The target is a WYL domain-containing protein from a Gammaproteobacteria bacterium, and the sequence used may be just one of its domains. The binding site combines an acid-rich stretch of strands and loops with nearby helices. The binder is an antibody Fv, numbered sequentially along each chain. All structures and binding effects here come from computation, not measurement.

Target sequence: METNPPRFVVCLNADGHPLDLTLHKIYRTIPDDRAHHVSCYRIIDDTDEDYLYPIHRFAPIELPVTLQTSLERTTAP

Starting design: VH: QVQLKESGPGLVAPSQSLSITCTVSGLSLTKRSFNWVRQPPGKGLEWLGMIRLKGYKYYNSTLKSRLSISKDNSKSQIFLKMNSLQTIDDARYYCVRADHGGYQFTYWGQGTLVTVSA VL: QAVVTQESALTTSPGETVTLTCRSSTGDVGDGYYANWVQEKPDHLFTGLIGATFDRAPGVPARFSGSLIGDKAALTITGAQTEDEAIYFCALEYDFHSVFGGGTKLTVL

The predicted pose of the binder on its target:
């Protein structure tokens, strides 16, 4: 069963990843239908590279369109 | 062309320490993560640990007390140190470049053979 | 630490489809794990085939595919070739920690 990933997530748990994730930071997901099959989000983390993280480290967040557009412009590869 | 070349001591006396260097050409160490993997003669693969782009390290939990991984970005070198070697540590040791996004074992060095003997 | 289990050996014939599996002792591979598949050919020649459970590495023939089957990761070779005779290792990664399976010796006769 496929689901659409959230566009943005907030980090709720950065334990074990002190250089790569920041608690309460908003991260952009890269759409990856396959990542949901393994209960992961594909995240552009603090290294500016994507990686597959377990979904339980994050909460989805809905953003106002203007903020969403701004974040997509500044976090695009 | 990214190339990985492991360089180690060949022969190590029991109870001594192992130091292996992986020299990386064609890529900055700040761009990719690297794994260390070993294969004892005639046996399967064992993951030892990895170092991520910003230098954070993850270790095989059963070997963690004996392992240290580090790197020098300016020299394009990644280091493996293992303490208290015994004959069970005989293996070919590999530096393995991860790609991004869950591709941990894409590109392998040629490996360096380490033998523990008196 | 998790134990990762693979078939010890499988035999197939040229042109046949064969599936290798990879399971974790500590959980469902579809729940936060992801798999890498690695091929070993004689004289210690290692090639990464599949990453992120599903994705072929660049240059890997299209006959290799990664999937989930139930609670296991799977490598399928569709239309096996004689040169596919090799040992295939699965590595399961969870939270940046990887564990290799024992490897599957694939014979193509």
């Amino acid at each position: 069963m496929e689901t659409n990933p959230p566009r943005f997530v907030v980090c709720l748990n950065a334990d074990g990843h002190p250089l790569d994730l920041t608690l309460h930071k908003i991260y952009r997901t890269i759409p990856d239908d396959r990542a949901h099959h393994v209960s992961c989000y594909r995240i552009i983390d603090d290294t500016d590279e994507d990686y597959l993280y377990p979904i339980h480290r994050f909460a989805p967040i809905e953003l106002p369109v203007t903020l969403q557009t701004s974040l997509e412009r500044t976090t695009a590869p | 062309q990214v190339q990985l070349k492991e360089s180690g001591p060949g022969l190590v006396a029991p109870s001594q320490s192992l130091s292996i260097t992986c020299t990386v050409s064609g890529l900055s160490l700040t761009k990719r993560s690297f794994n260390w993997v070993r294969q004892p003669p005639g046996k399967g693969l064992e993951w030892l640990g990895m170092i991520r782009l910003k230098g954070y390290k993850y270790y095989n939990s059963t070997l963690k007390s004996r392992l240290s991984i580090s790197k020098d970005n300016s020299k394009s070198q990644i280091f493996l140190k293992m303490n208290s070697l015994q004959t069970i540590d005989d293996a070919r040791y590999y530096c393995v470049r991860a790609d991004h996004g869950g591709y941990q074992f894409t590109y392998w060095g040629q490996g360096t053979l380490v033998t523990v003997s008196a | 630490q998790a134990v990762v289990t693979q078939e010890s050996a499988l035999t197939t014939s040229p042109g046949e489809t064969v599936t290798l599996t990879c399971r974790s002792s500590t959980g469902d591979v579809g729940d936060g794990y992801y798999a890498n598949w690695v091929q070993e050919k004689p004289d210690h020649l290692f090639t990464g085939l599949i990453g992120a459970t599903f994705d072929r590495a660049p240059g890997v023939p299209a006959r290799f595919s990664g999937s989930l089957i139930g609670d296991k990761a799977a490598l399928t070779i569709t239309g096996a070739q004689t040169e596919d005779e090799a040992i295939y290792f699965c590595a399961l990664e969870y939270d940046f920690h990887s564990v290799f399976g024992g490897g599957t010796k694939l014979t193509v006769l």

What happens with light-chain D55→N/F96→M?

This candidate ranks better and becomes the working design. In CDR-L2, N55 replaces a salt bridge to target R34 with a hydrogen bond. In CDR-L3, M96 keeps the packing against target H17, Y51 and Y53 and adds a backbone hydrogen bond to Y51. Heavy-chain R52 also shifts, gaining a salt bridge to target E49 but losing its hydrogen bond to Y53. Neither change can be credited alone.

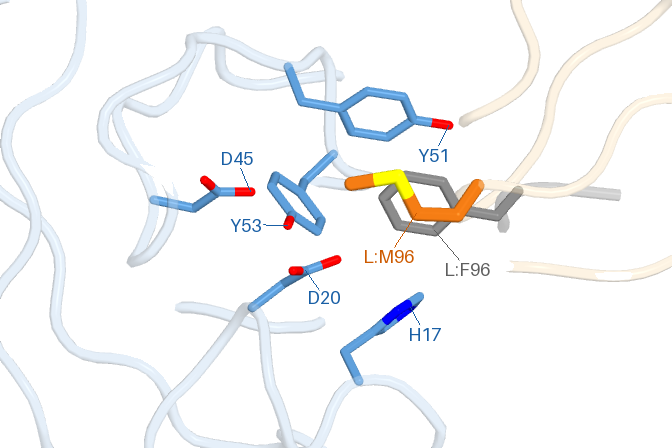
Light-chain F96→M beside target H17, Y51 and Y53, with the old side chain gray, the new one orange and target residues blue. The close-ups each come from a single predicted structure, whose polar contacts are dashed; the discussion ignores those that don't recur across predictions.

How does light-chain E93→D fare?

Computed binding holds steady, and E93 stays. The shorter CDR-L3 acid still hydrogen-bonds to target Y51 but no longer packs against it, so that packing seems to matter little.

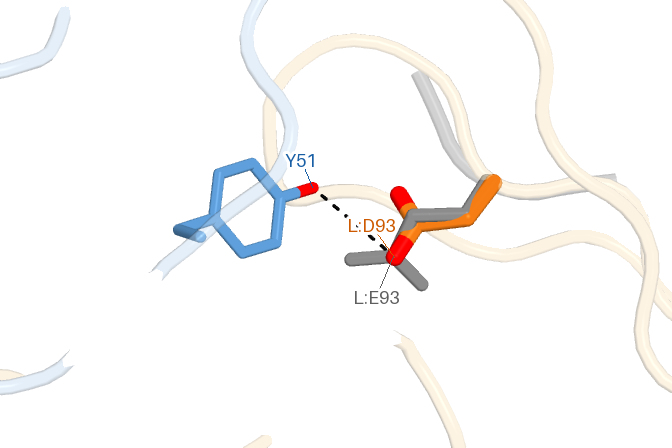
Light-chain E93→D beside target Y51.

What about light-chain D31→E/M96→Y?

Computed binding drops sharply, and no reliable complex is predicted. D31 only grazes target V38 and S39, whereas M96 nestles against H17, Y51 and Y53. Tyrosine's hydroxyl may fit poorly there, though the longer acid could also be responsible.

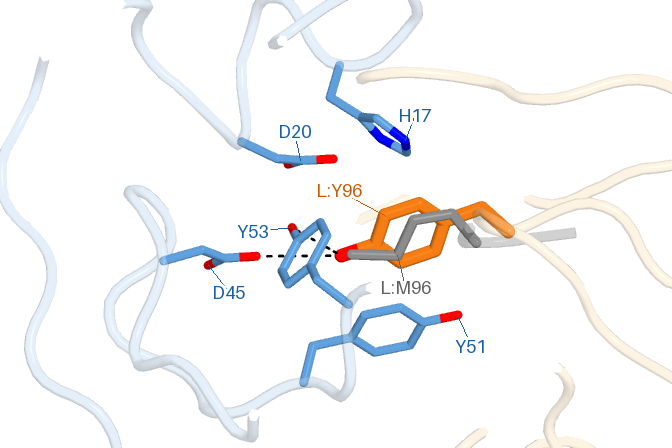
Light-chain M96→Y near target H17, Y51 and Y53.

What does heavy-chain Y58→R do?

It ranks worse. The CDR-H2 tyrosine hydrogen-bonds to target H17 and D20 and lies against both. Arginine keeps a hydrogen bond to H17 and forms a salt bridge with D20, but loses the packing. A flat ring apparently serves this spot better than an added charge.

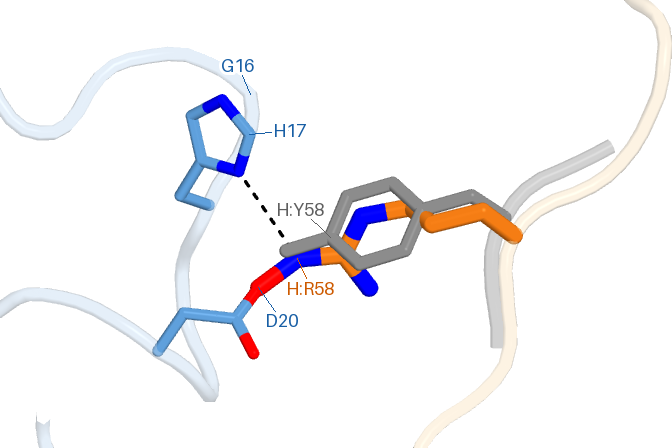
Heavy-chain Y58→R with target G16, H17 and D20.

And heavy-chain Y56→W?

The ranking is about the same, so Y56 remains. This CDR-H2 tyrosine hydrogen-bonds to the backbone of target L19 and rests on L19, D20 and T47. Tryptophan bonds to the G16 backbone instead and covers P18 and L19, suggesting that this loop accommodates either ring.

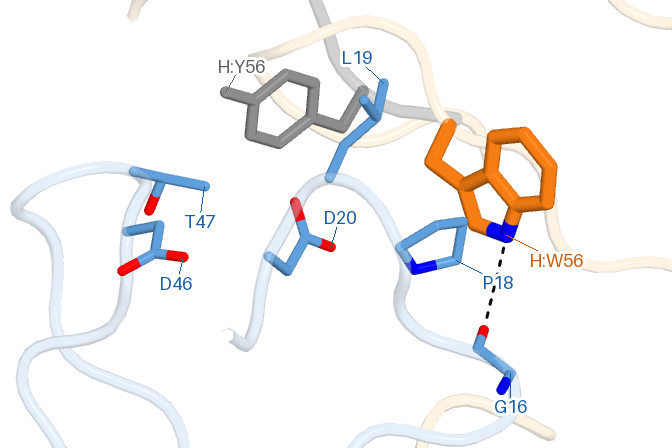
Heavy-chain Y56→W near target G16, P18, L19 and D20.

Where does light-chain D31→S land?

Level with the working design, which keeps D31. Both side chains only brush target V38 and S39 from CDR-L1, so the charge probably contributes little.

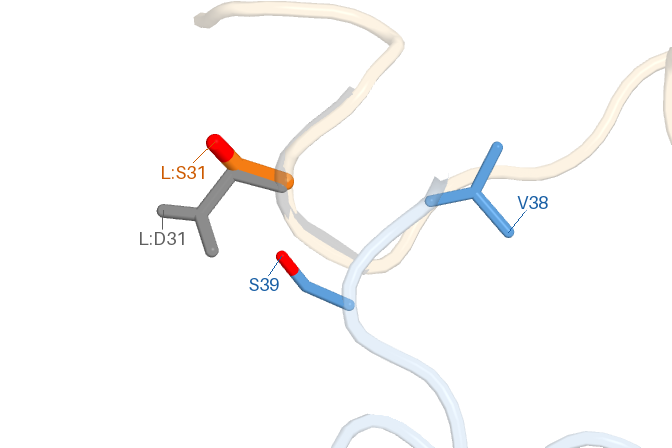
Light-chain D31→S beside target V38 and S39.

What comes of heavy-chain Y103→G with light-chain M96→F?

The pair ranks far worse, with no trustworthy placement on the target. Phenylalanine at 96 already packs against target H17, Y51 and Y53 in the starting design, so suspicion falls on the glycine. Y103 makes no lasting target contact, but its ring may support CDR-H3, which glycine could loosen.

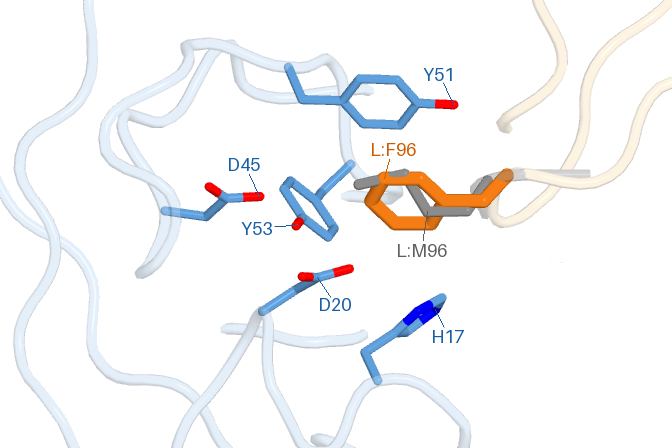
Light-chain M96→F near target H17, Y51 and Y53.

How does heavy-chain R52→M/Y56→M compare?

Computed binding falls steeply, and the docking becomes uncertain. R52, in CDR-H2, forms salt bridges with target D20, D45 and E49, which neutral methionine cannot do. That is a likely cause, although Y56's ring and its hydrogen bond to target L19 disappear too.

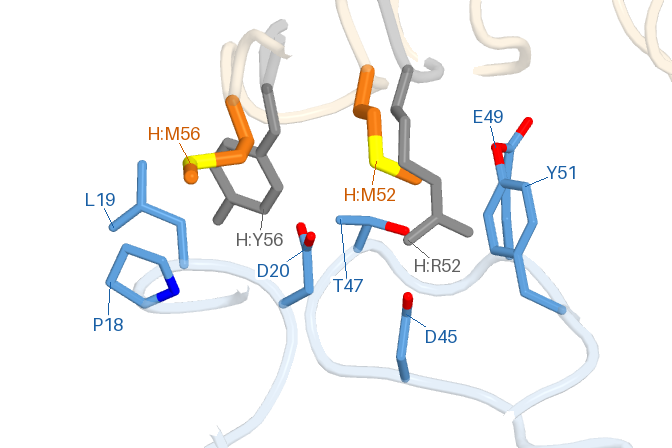
Heavy-chain R52→M/Y56→M near target L19, D20, D45 and E49.

What is the effect of light-chain V29→A?

Computed binding goes up, and A29 joins the working design. Valine just grazes target V38, and alanine has no consistent target contact, so contacts do not explain the gain. The smaller residue might let CDR-L1 settle more comfortably.

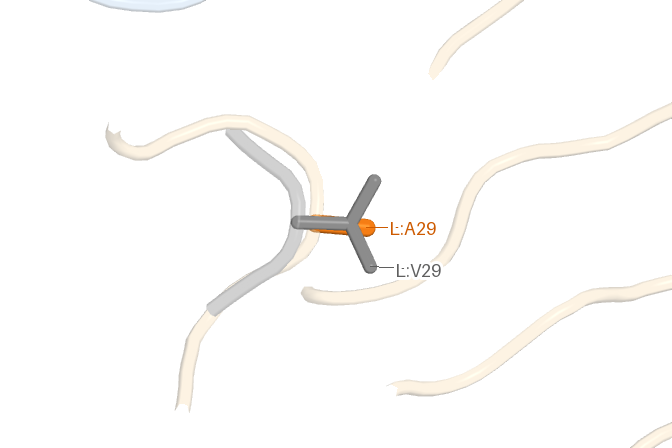
Light-chain V29→A, with no target residue close enough to draw.

What follows from heavy-chain L53→K/H100→V?

The ranking hardly moves, and neither change is kept. In CDR-H2, lysine preserves leucine's packing on target E49 and adds a hydrogen bond to the D48 backbone. In CDR-H3, valine still touches target D50 but loses histidine's hydrogen bond to it. The effects may cancel, or both may be small.

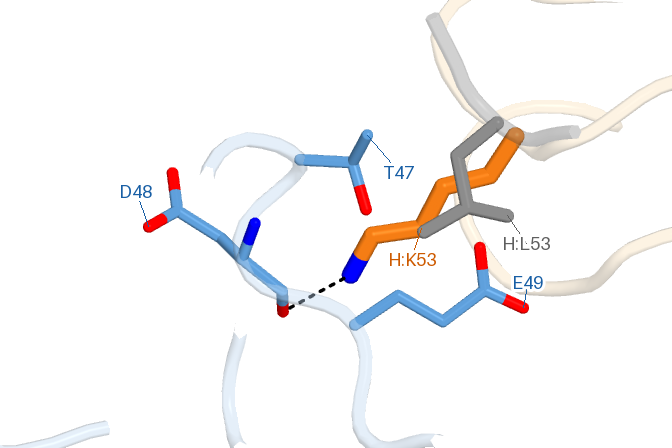
Heavy-chain L53→K beside target T47, D48 and E49.

How about heavy-chain Y56→F/G101→M?

Computed binding is essentially unchanged, as is the working design. F56 rests on target P18 as well as L19, suggesting the hydroxyl is dispensable. In CDR-H3, M101 loses glycine's backbone hydrogen bond to target D50 and only skims R42 and D50. Neighboring heavy-chain H100 gains a hydrogen bond to target E49, perhaps compensating.

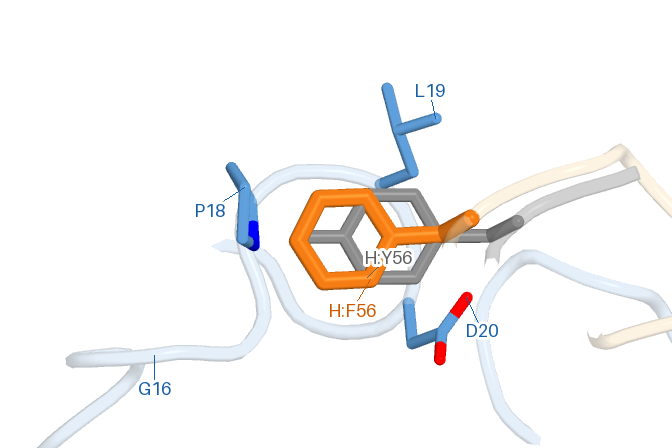
Heavy-chain Y56→F near target G16, P18, L19 and D20.

Where does light-chain G30→L/Y34→I/M96→F stand?

It ranks better, and all three changes carry forward. In CDR-L1, L30 gives up a backbone hydrogen bond to target S39 and just brushes V38, while I34 takes over tyrosine's packing on L52. F96 covers target H17, Y51 and Y53 without methionine's backbone hydrogen bond.

Heavy-chain R52 meanwhile trades its salt bridge with target E49 for packing on Y51 and a hydrogen bond to Y53. This reseating may help, but no single change can claim the gain.

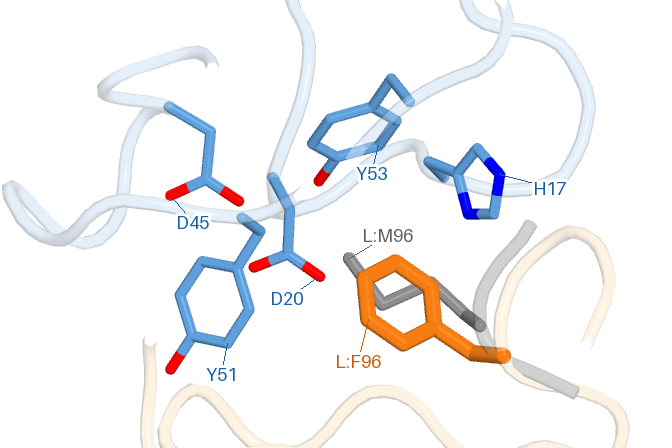
Light-chain M96→F among target H17, Y51 and Y53.

What does heavy-chain R52→H bring?

A large drop in computed binding. Arginine forms salt bridges with target D20 and D45, lies against D20 and Y51, and hydrogen-bonds to Y53. Histidine, shorter and mostly uncharged, reaches only D20, and heavy-chain K54, Y56 and Y58 each lose a contact too. The long, positive side chain appears to anchor all of CDR-H2.

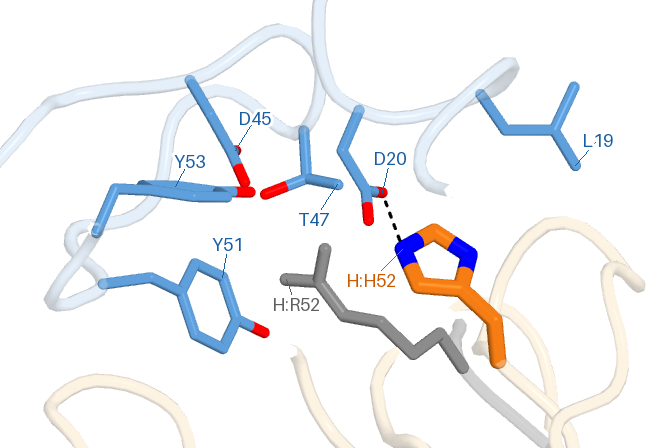
Heavy-chain R52→H with target D20, D45, Y51 and Y53.

And heavy-chain R52→N with light-chain F54→T?

This candidate ranks much worse and yields no dependable binding arrangement. Asparagine lacks the charge and reach to bridge target D20 and D45, which fits the other replacements of R52. Threonine also removes the CDR-L2 ring lying against target R34, at an unknown separate cost.

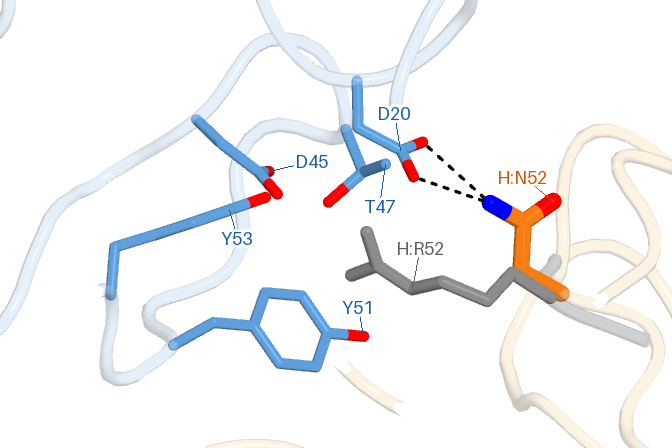
Heavy-chain R52→N near target D20, D45, Y51 and Y53.

How does heavy-chain Y56→M/Y58→N turn out?

Computed binding goes down. M56 still packs along the target loop from H17 to D20, but N58 merely grazes G16, losing tyrosine's packing and hydrogen bond with H17. As with Y58→R, losing that ring is a plausible cause, though methionine may share responsibility.

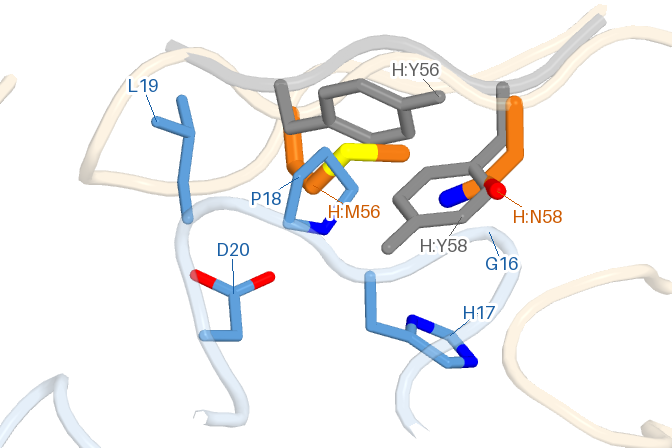
Heavy-chain Y56→M/Y58→N along the target loop from G16 to D20.

What happens with light-chain N55→S?

It ranks about the same, and N55 stays. In the working design, asparagine now makes only slight contact with target R42, and serine makes no regular contact, so there seems little to lose.

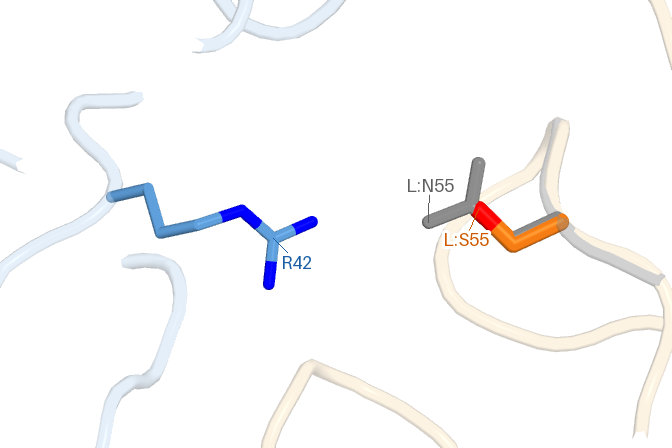
Light-chain N55→S near target R42.

What about heavy-chain K54→V/G101→K?

Computed binding goes down by a wide margin. In CDR-H2, valine keeps lysine's packing on target L19 and T47 but loses its hydrogen bonds to the L19 and D46 backbones. K101 retains the backbone bond to target R42 but loses the one to D50, and heavy-chain R52 lets go of target Y53. Since methionine at 101 was tolerated in another pair, K54's loss is suspect, but a new positive charge near R42 could also hurt.

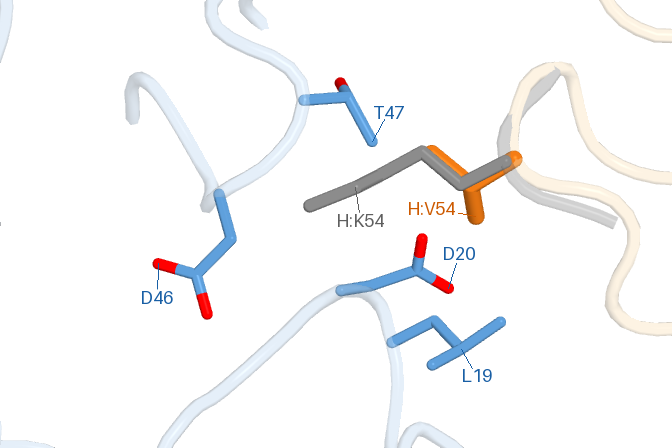
Heavy-chain K54→V beside target L19, D46 and T47.

The best design overall carries light-chain V29→A/G30→L/Y34→I/D55→N, with position 96 back to phenylalanine. It ranks far better than the start, and its interface is predicted with confidence.

Final design: VH: QVQLKESGPGLVAPSQSLSITCTVSGLSLTKRSFNWVRQPPGKGLEWLGMIRLKGYKYYNSTLKSRLSISKDNSKSQIFLKMNSLQTIDDARYYCVRADHGGYQFTYWGQGTLVTVSA VL: QAVVTQESALTTSPGETVTLTCRSSTGDALDGYIANWVQEKPDHLFTGLIGATFNRAPGVPARFSGSLIGDKAALTITGAQTEDEAIYFCALEYDFHSVFGGGTKLTVL

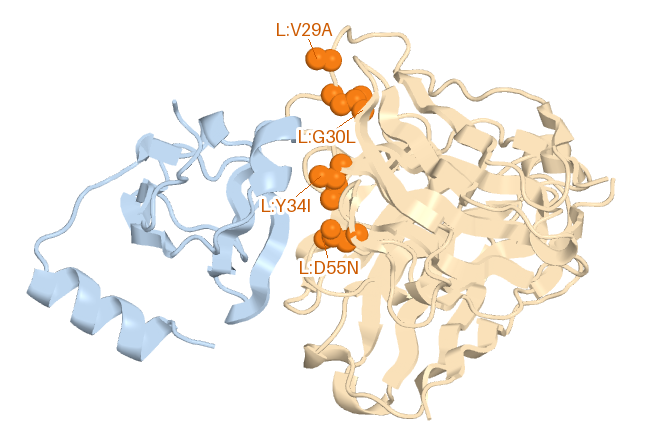
The final complex, with the target pale blue, the binder pale orange and side chains that differ from the start as orange spheres.

So what does this target want from a binder?

The predictions favor a long, positive arginine at heavy-chain 52, bridging target D20 and D45. Around it, they favor lysine at heavy-chain 54 for backbone hydrogen bonds, an aromatic ring at 56 over target P18 and L19, and tyrosine at 58 against H17. Heavy-chain G101 adds backbone bonds to target R42 and D50.

On the light chain, they favor phenylalanine or methionine at 96 against target H17, Y51 and Y53, a hydrophobic side chain at 34 against L52, and alanine over valine at 29. Light-chain D95 pairs with target R57 and light-chain G32 bonds to the V38 backbone, though neither was varied.

The predictions argue most clearly against replacing heavy-chain R52 or removing the ring of Y58. Heavy-chain Y103→G and K54→V and light-chain M96→Y also look risky, although each was tried only alongside another change.